Target, a Pseudomonas HigB family toxin from a type II toxin-antitoxin system: MRLIGREKLTPLQGKGDRAEKWLRGWVAEIISAHWKQPADVNEQFPNSSLKGDGVFHFPVESCGVAIQLMIAFPQGVALITDLISEDKHEH

Starting binder, a 118-residue nanobody (VHH): EVQLQESGGGLVQAGGSLRLSCAASGSSSILFAVGWYRQAPGKQREVVAVIFLNGGTNYVDSVKGRFTISRDNAKNTVYLQMNSLKPEDTAVYYCNVNLNPDTDVSEWGKGTLVTVSS

Backbone model:
Amino acid sequence: MRLIGREKLTPLQGKGDRAEKWLRGWVAEIISAHWKQPADVNEQFPNSSLKGDGVFHFPVESCGVAIQLMIAFPQGVALITDLISEDKHEH
Amino acid sequence: EVQLQESGGGLVQAGGSLRLSCAASGSSSILFAVGWYRQAPGKQREVVAVIFLNGGTNYVDSVKGRFTISRDNAKNTVYLQMNSLKPEDTAVYYCNVNLNPDTDVSEWGKGTLVTVSS
Repeated sequence: MRLIGREKLTPLQGKGDRAEKWLRGWVAEIISAHWKQPADVNEQFPNSSLKGDGVFHFPVESCGVAIQLMIAFPQGVALITDLISEDKHEH
Repeated sequence: EVQLQESGGGLVQAGGSLRLSCAASGSSSILFAVGWYRQAPGKQREVVAVIFLNGGTNYVDSVKGRFTISRDNAKNTVYLQMNSLKPEDTAVYYCNVNLNPDTDVSEWGKGTLVTVSS
């Protein structure tokens, strides 16, 4: 996938070595992935959640935060949009 | 360098419609990806819809079926058509533009206020 919007990951910098290592691995896996449909995402990332039309949440290890990613499957593009707090969401 | 100007905000009654525009100006403005975001008072800014250069679109569930994102590449402008507006849609709406897919740089507009009254 062509991954864009990585500047939105800046708040995760300095969250500890495990989180940073996980994040580097996550970025590398997305760039290398050839996802054709939503099911491919969950197969590679079983803890990912589909939240809308091509919208996925990826929990970041031990941070209480998820990355929101918008995927245009036909175009092979993924945009990082938001960081989502997992512990306090009501909607 | 690109500069972004949002327009089309205003006061509208619930059930009404507005069309927002995000016009880009600059010497070499290719809009690879454009997102509409909104920030309600006291809340974190959140994405609403995204459009990519090749026409792919994504919407969050809260606006899917009500909002439509589109682009006019000749005018370097992206639109958000907002129908069936609800008081919960009240926010300042911003556009965010990624100009180059190979860089981690985006530009933000100044925002346009949308107020939906009951």

The site centered on the target's strands, with hydrophobic I4, M70, A72, V77 and L79 bordered by polar and charged residues such as R2, R6, E7, K8, D53 and Q75. Numbering runs sequentially along each chain rather than by an antibody scheme. All structures and binding outcomes here were computed, not measured. Each candidate was compared with the baseline, the best design up to that point.

## Candidate 1: position 33

The variant with A to I at position 33 was a drop, predicted to bind worse. In CDR1, A33 had only grazed target I4, while isoleucine reached both I4 and L79. However, binder F32 lost I4 and V77, and binder F52 lost L79, so the larger side chain may have displaced its neighbors.

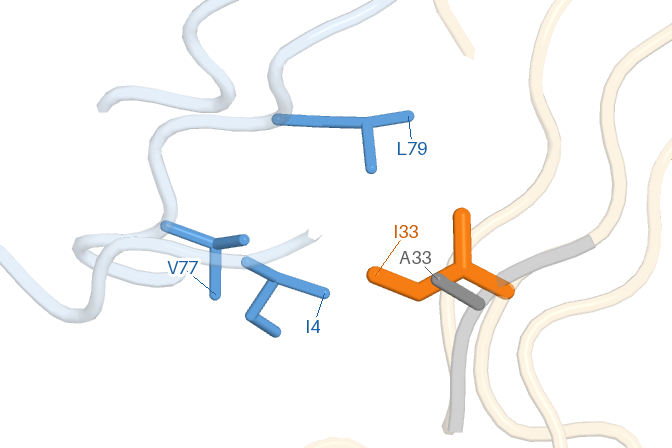
A to I at position 33 beside target I4, V77 and L79, with the old side chain gray, the new one orange and target residues blue. The close-ups each come from a single predicted structure, whose polar contacts are dashed; the discussion ignores those that don't recur across predictions.

## Candidate 2: positions 52 and 96

With F to V at position 52 and N to Y at position 96 in place, the binder was predicted to fall far below the baseline. F52 in CDR2 had covered target A72, V77 and L79, and N96 in CDR3 had hydrogen-bonded to target K8. The variant had no reliable docked structure, and either replacement could have been responsible.

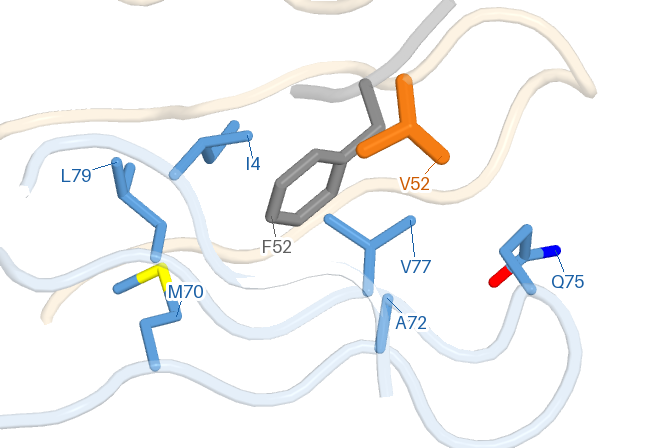
F to V at position 52, with target I4, M70, A72, Q75, V77 and L79.

## Candidate 3: position 96

With N to D at position 96, predicted binding was diminished. The hydrogen bond to target K8 became a salt bridge, but binder D104 lost its own salt bridge to target R6, and F32 lost V77. The new charge pair apparently did not repay those losses.

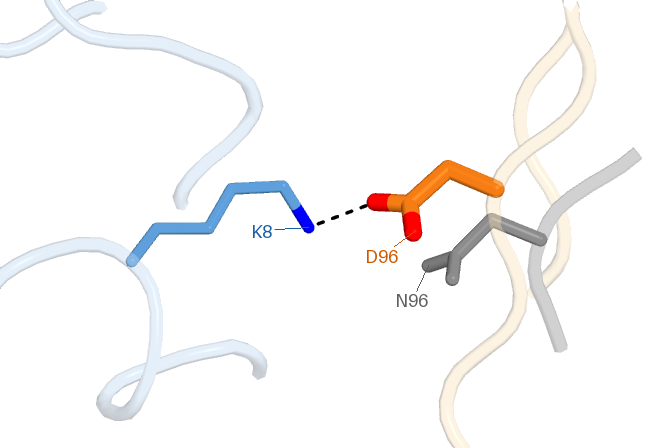
N to D at position 96, with target K8.

## Candidate 4: positions 32 and 59

Checked in silico, F to L at position 32 plus Y to R at position 59 looked like a wash. Leucine kept target I4 but no longer reached V77, while CDR2 position 59 only skirted the target with either side chain. New CDR3 contacts with target I4 and G5 may have offset the loss.

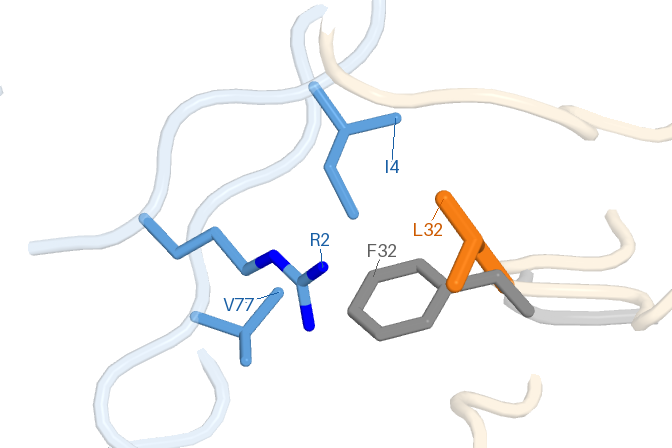
F to L at position 32, with target R2, I4 and V77.

## Candidate 5: positions 58 and 98

The predicted effect of N to V at both positions 58 and 98 was favorable, and the pair entered the baseline. In CDR2, N58 had touched target M70 and hydrogen-bonded to the backbone of D53 and I71. Valine traded those bonds for nonpolar contact with G54, M70 and A72. In CDR3, N98 had hardly met the target, whereas V98 rested on I4. Both plausibly suited the hydrophobic surface, though neither could be credited alone.

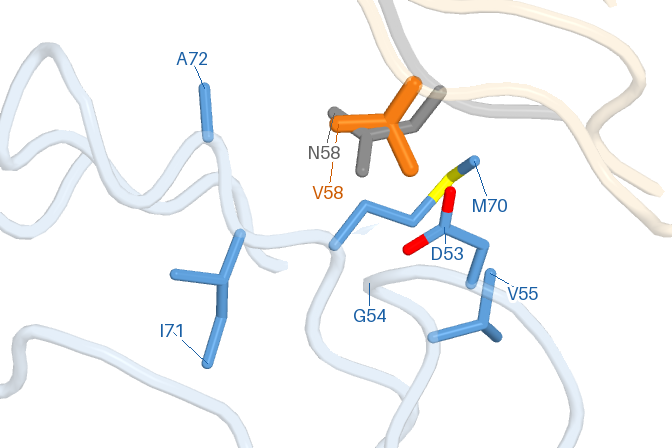
N to V at position 58, with target D53, G54, V55, M70, I71 and A72.

## Candidate 6: position 54

The variant with N to G at position 54 was predicted to bind worse and was dropped. N54 in CDR2 had lain against target Q75 and hydrogen-bonded to its backbone, while glycine scarcely reached it. Binder V58 also lost target A72. In this baseline, the asparagine may have been anchoring the loop.

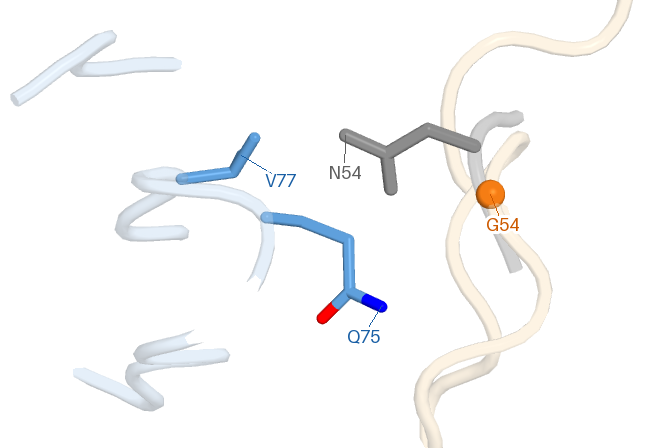
N to G at position 54, with target Q75 and V77.

## Candidate 7: position 106

With S to D at position 106, the binder was predicted to underperform the baseline. S106 in CDR3 had hydrogen-bonded to target E7. Aspartate formed a salt bridge with target K8 but also put a negative charge against E7, and that repulsion probably outweighed the gain.

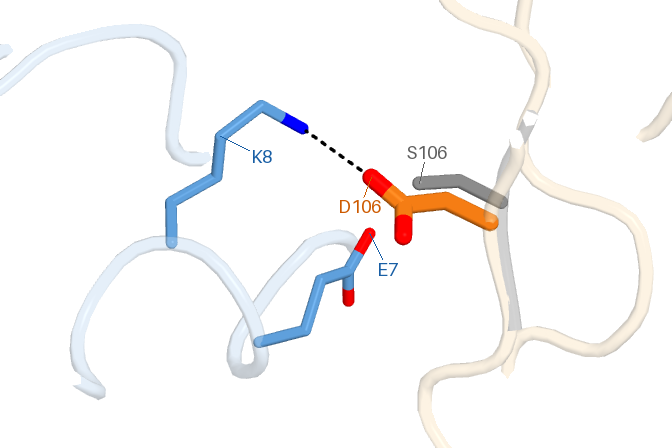
S to D at position 106, with target E7 and K8.

## Candidate 8: position 58

In the presence of V to L at position 58, modelled binding was diminished. Leucine kept target M70 and A72 and swapped G54 for D53 and I71. Meanwhile, binder F52 lost I4 and A78, and N54 lost Q75, suggesting that the longer side chain pushed the rest of CDR2 out of place.

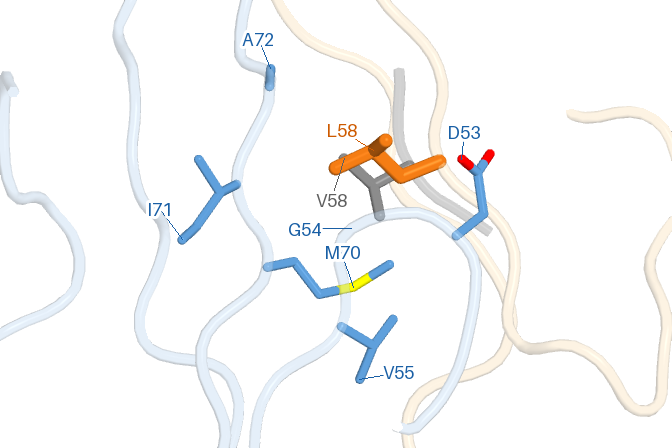
V to L at position 58, with target D53, G54, V55, M70, I71 and A72.

## Candidate 9: position 52

F to P at position 52 looked like a large downgrade in silico. The phenylalanine had spanned target I4, A72, V77, A78 and L79, and with proline no dependable binding mode emerged. Proline can also distort a backbone, but loss of the aromatic ring was a likely cause that would fit the earlier valine result too.

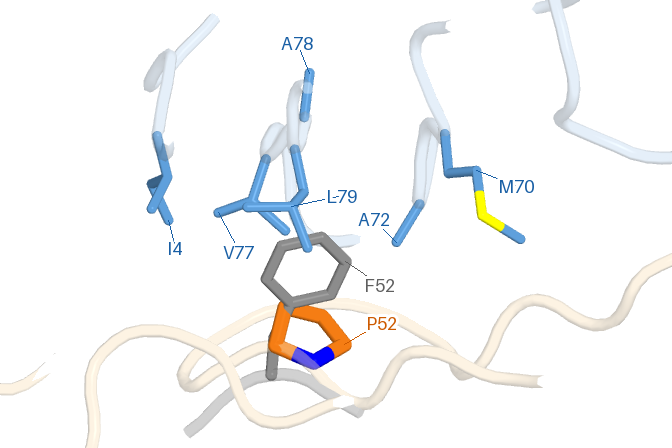
F to P at position 52, laid onto the earlier design's pose, with target I4, M70, A72, V77, A78 and L79.

## Candidate 10: position 56

The computed effect of G to T at position 56 was favorable, and it was carried forward. Glycine in CDR2 had merely brushed target A72 and Q75, whereas threonine settled against A72, probably filling a small gap. Contacts elsewhere shifted both ways, with binder F32 regaining V77 and F52 giving up I4 and A78.

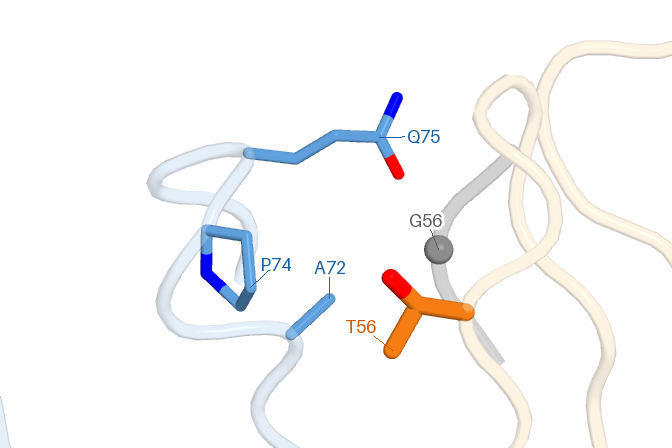
G to T at position 56, with target A72, P74 and Q75.

## Candidate 11: positions 59 and 106

The variant with Y to S at position 59 and S to E at position 106 was predicted to bind far worse. Position 59 stayed marginal. S106 had by then only grazed target E7, and glutamate brought a like charge near it while pairing with K8. Binder Y37 also lost K8. This echoed the aspartate result, although a cost from removing Y59 could not be excluded.

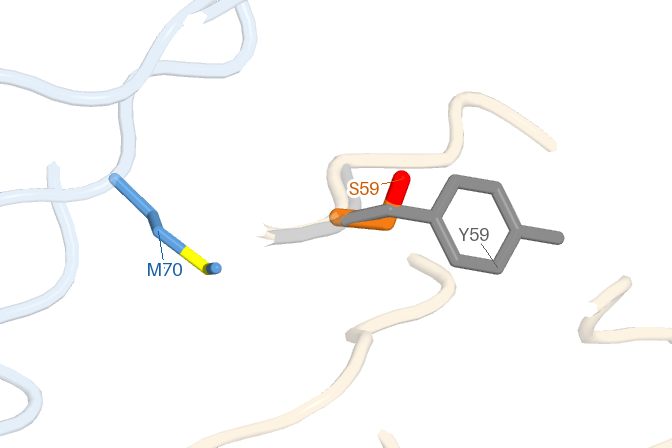
Y to S at position 59, with target M70.

## Candidate 12: position 28

With S to T at position 28, the binder was predicted to match the baseline, which stayed unchanged. Neither side chain at this CDR1 position made lasting contact with the target, so the extra methyl group had little to act on.

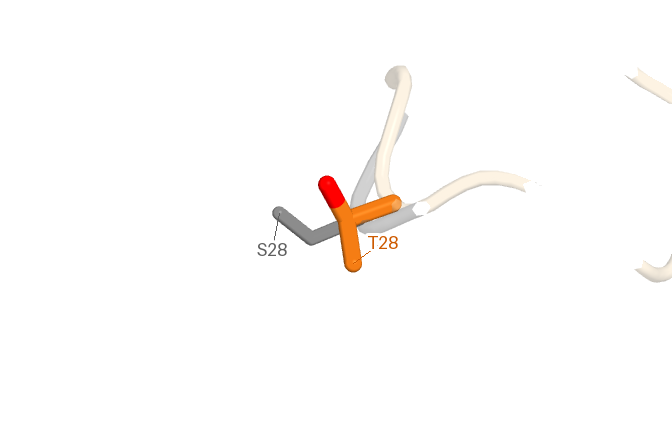
S to T at position 28, with no target residue close enough to draw.

## Candidate 13: position 54

With N to G at position 54, now alongside T56, predicted binding was enhanced, and the replacement joined the baseline. This time the asparagine had touched target Q75 without the backbone hydrogen bond, so there was less to lose. Glycine hardly met Q75, but binder F52 gained M70, and T56 hydrogen-bonded to Q75 in the resulting design. A more flexible loop may have helped once threonine could hold it.

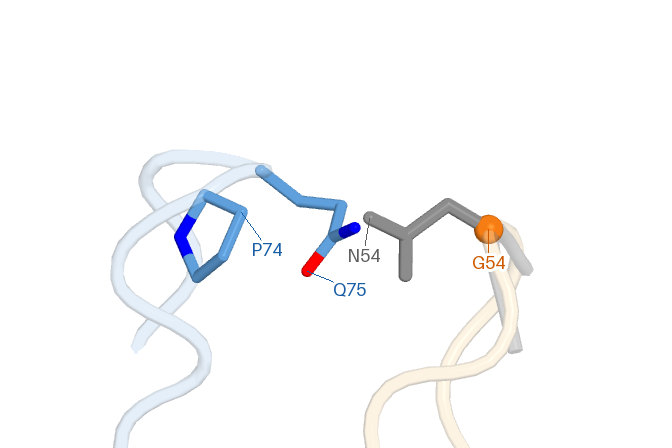
N to G at position 54, with target P74 and Q75.

## Candidate 14: positions 56 and 102

Modelled together, T to S at position 56 and D to S at position 102 looked like a downgrade. S56 kept the hydrogen bond to target Q75 but, lacking threonine's methyl group, lost A72. In CDR3, S102 gave up the salt bridge to target R2. Either loss could have explained the result.

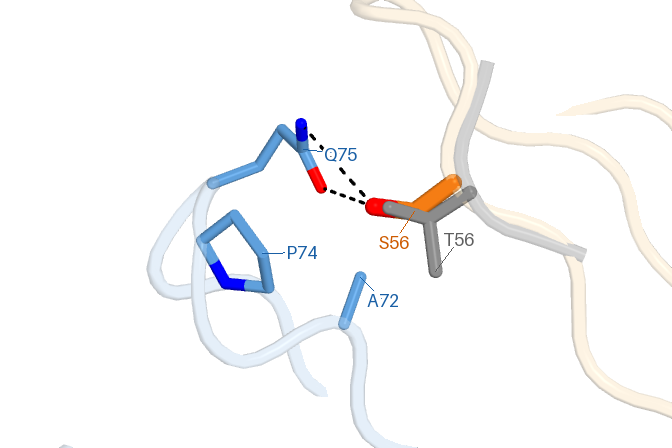
T to S at position 56, with target A72, P74 and Q75.

## Candidate 15: position 33

The predicted effect of A to I at position 33 on this later baseline was about null, and it was not kept. Isoleucine again reached target I4 and L79, but binder D104 lost I4 and D102 lost its salt bridge to R2. In both backgrounds, added bulk here seemed to trade away other contacts.

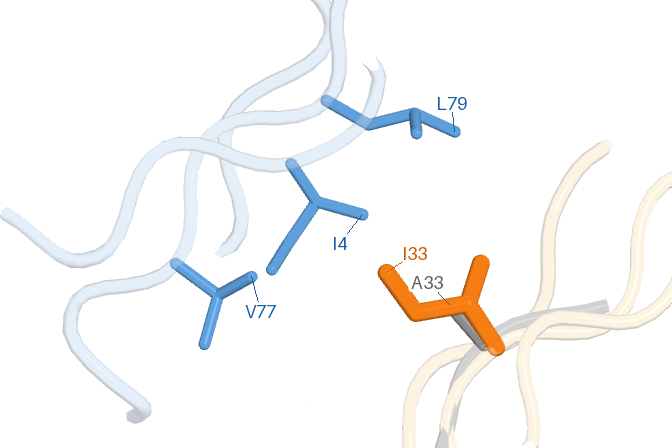
A to I at position 33, with target I4, V77 and L79.

## Candidate 16: position 99

The variant with L to P at position 99 brought no predicted gain or loss and was set aside. Neither residue at this CDR3 position engaged the target steadily. Binder D102 lost R2 and F52 lost M70, while D104 moved from I4 to R6. The contacts did not explain why this cost nothing.

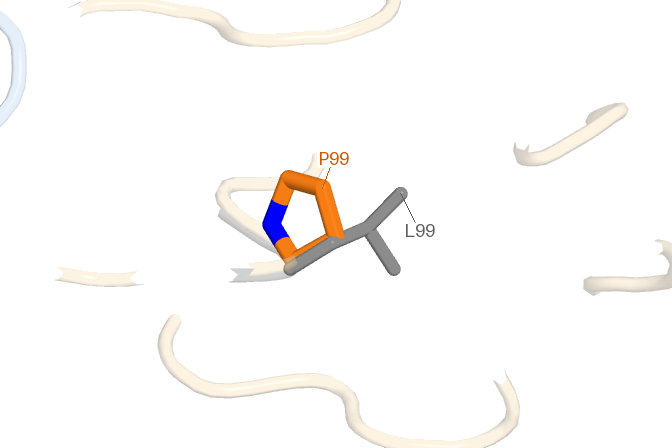
L to P at position 99, with no target residue close enough to draw.

## Candidate 17: position 55

With G to D at position 55, the binder was expected to match the baseline, so glycine stayed. Neither residue at this CDR2 position had a persistent target contact, and the added charge presumably faced solvent.

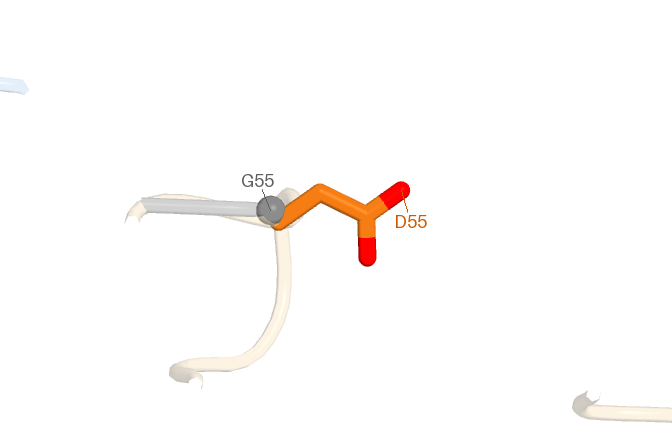
G to D at position 55, with no target residue close enough to draw.

## Candidate 18: positions 56 and 101

In the presence of T to E at position 56 and P to N at position 101, predicted binding was greatly diminished. Glutamate touched target A72 and Q75 but lacked threonine's hydrogen bond. In CDR3, P101 had rested against target R2, and with asparagine both that contact and the neighboring D102 salt bridge disappeared. The two effects could not be separated.

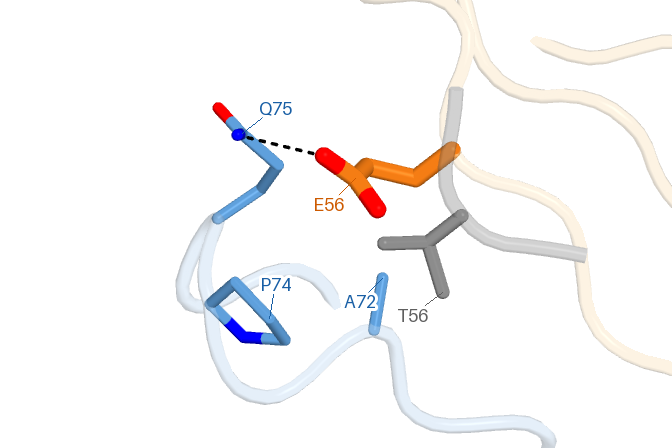
T to E at position 56, with target A72, P74 and Q75.

## The resulting design and the target's preferences

The best design overall was candidate 13: EVQLQESGGGLVQAGGSLRLSCAASGSSSILFAVGWYRQAPGKQREVVAVIFLGGTTVYVDSVKGRFTISRDNAKNTVYLQMNSLKPEDTAVYYCNVVLNPDTDVSEWGKGTLVTVSS

It carried N to G at position 54, G to T at position 56, and N to V at positions 58 and 98. It was predicted to bind far better than the start, with a confidently modelled interface.

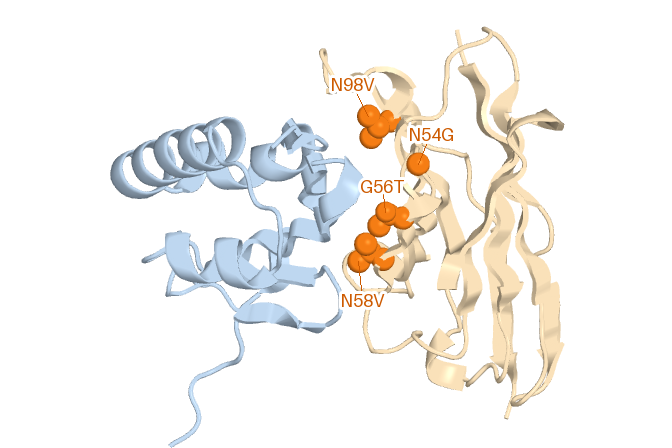
The whole final complex, with the target pale blue, the binder pale orange and side chains that differ from the start as orange spheres.

The predictions favored closely fitted hydrophobic cover over the target's strands. Binder F52 was central, lying across M70, A72, V77 and L79, supported by F32 and V50 and by framework V47, which also hydrogen-bonded to target D82 through the backbone. Small branched side chains suited the surrounding spaces: V58 on M70, V98 on I4, and T56 on A72 with a hydrogen bond to Q75. Glycine at 54 was favored only once T56 was present.

At the rim, the predictions favored keeping binder P101 and D102 against target R2 and a small neutral S106 beside E7, while K64 paired with D53 and Y37 and W108 flanked K8. Binder positions 28, 55 and 99 tolerated the replacements tried. The predictions argued against losing the ring at 52, adding bulk at 33 or 58, and placing acids at 96 or 106, where a salt bridge to target K8 never came with a net gain.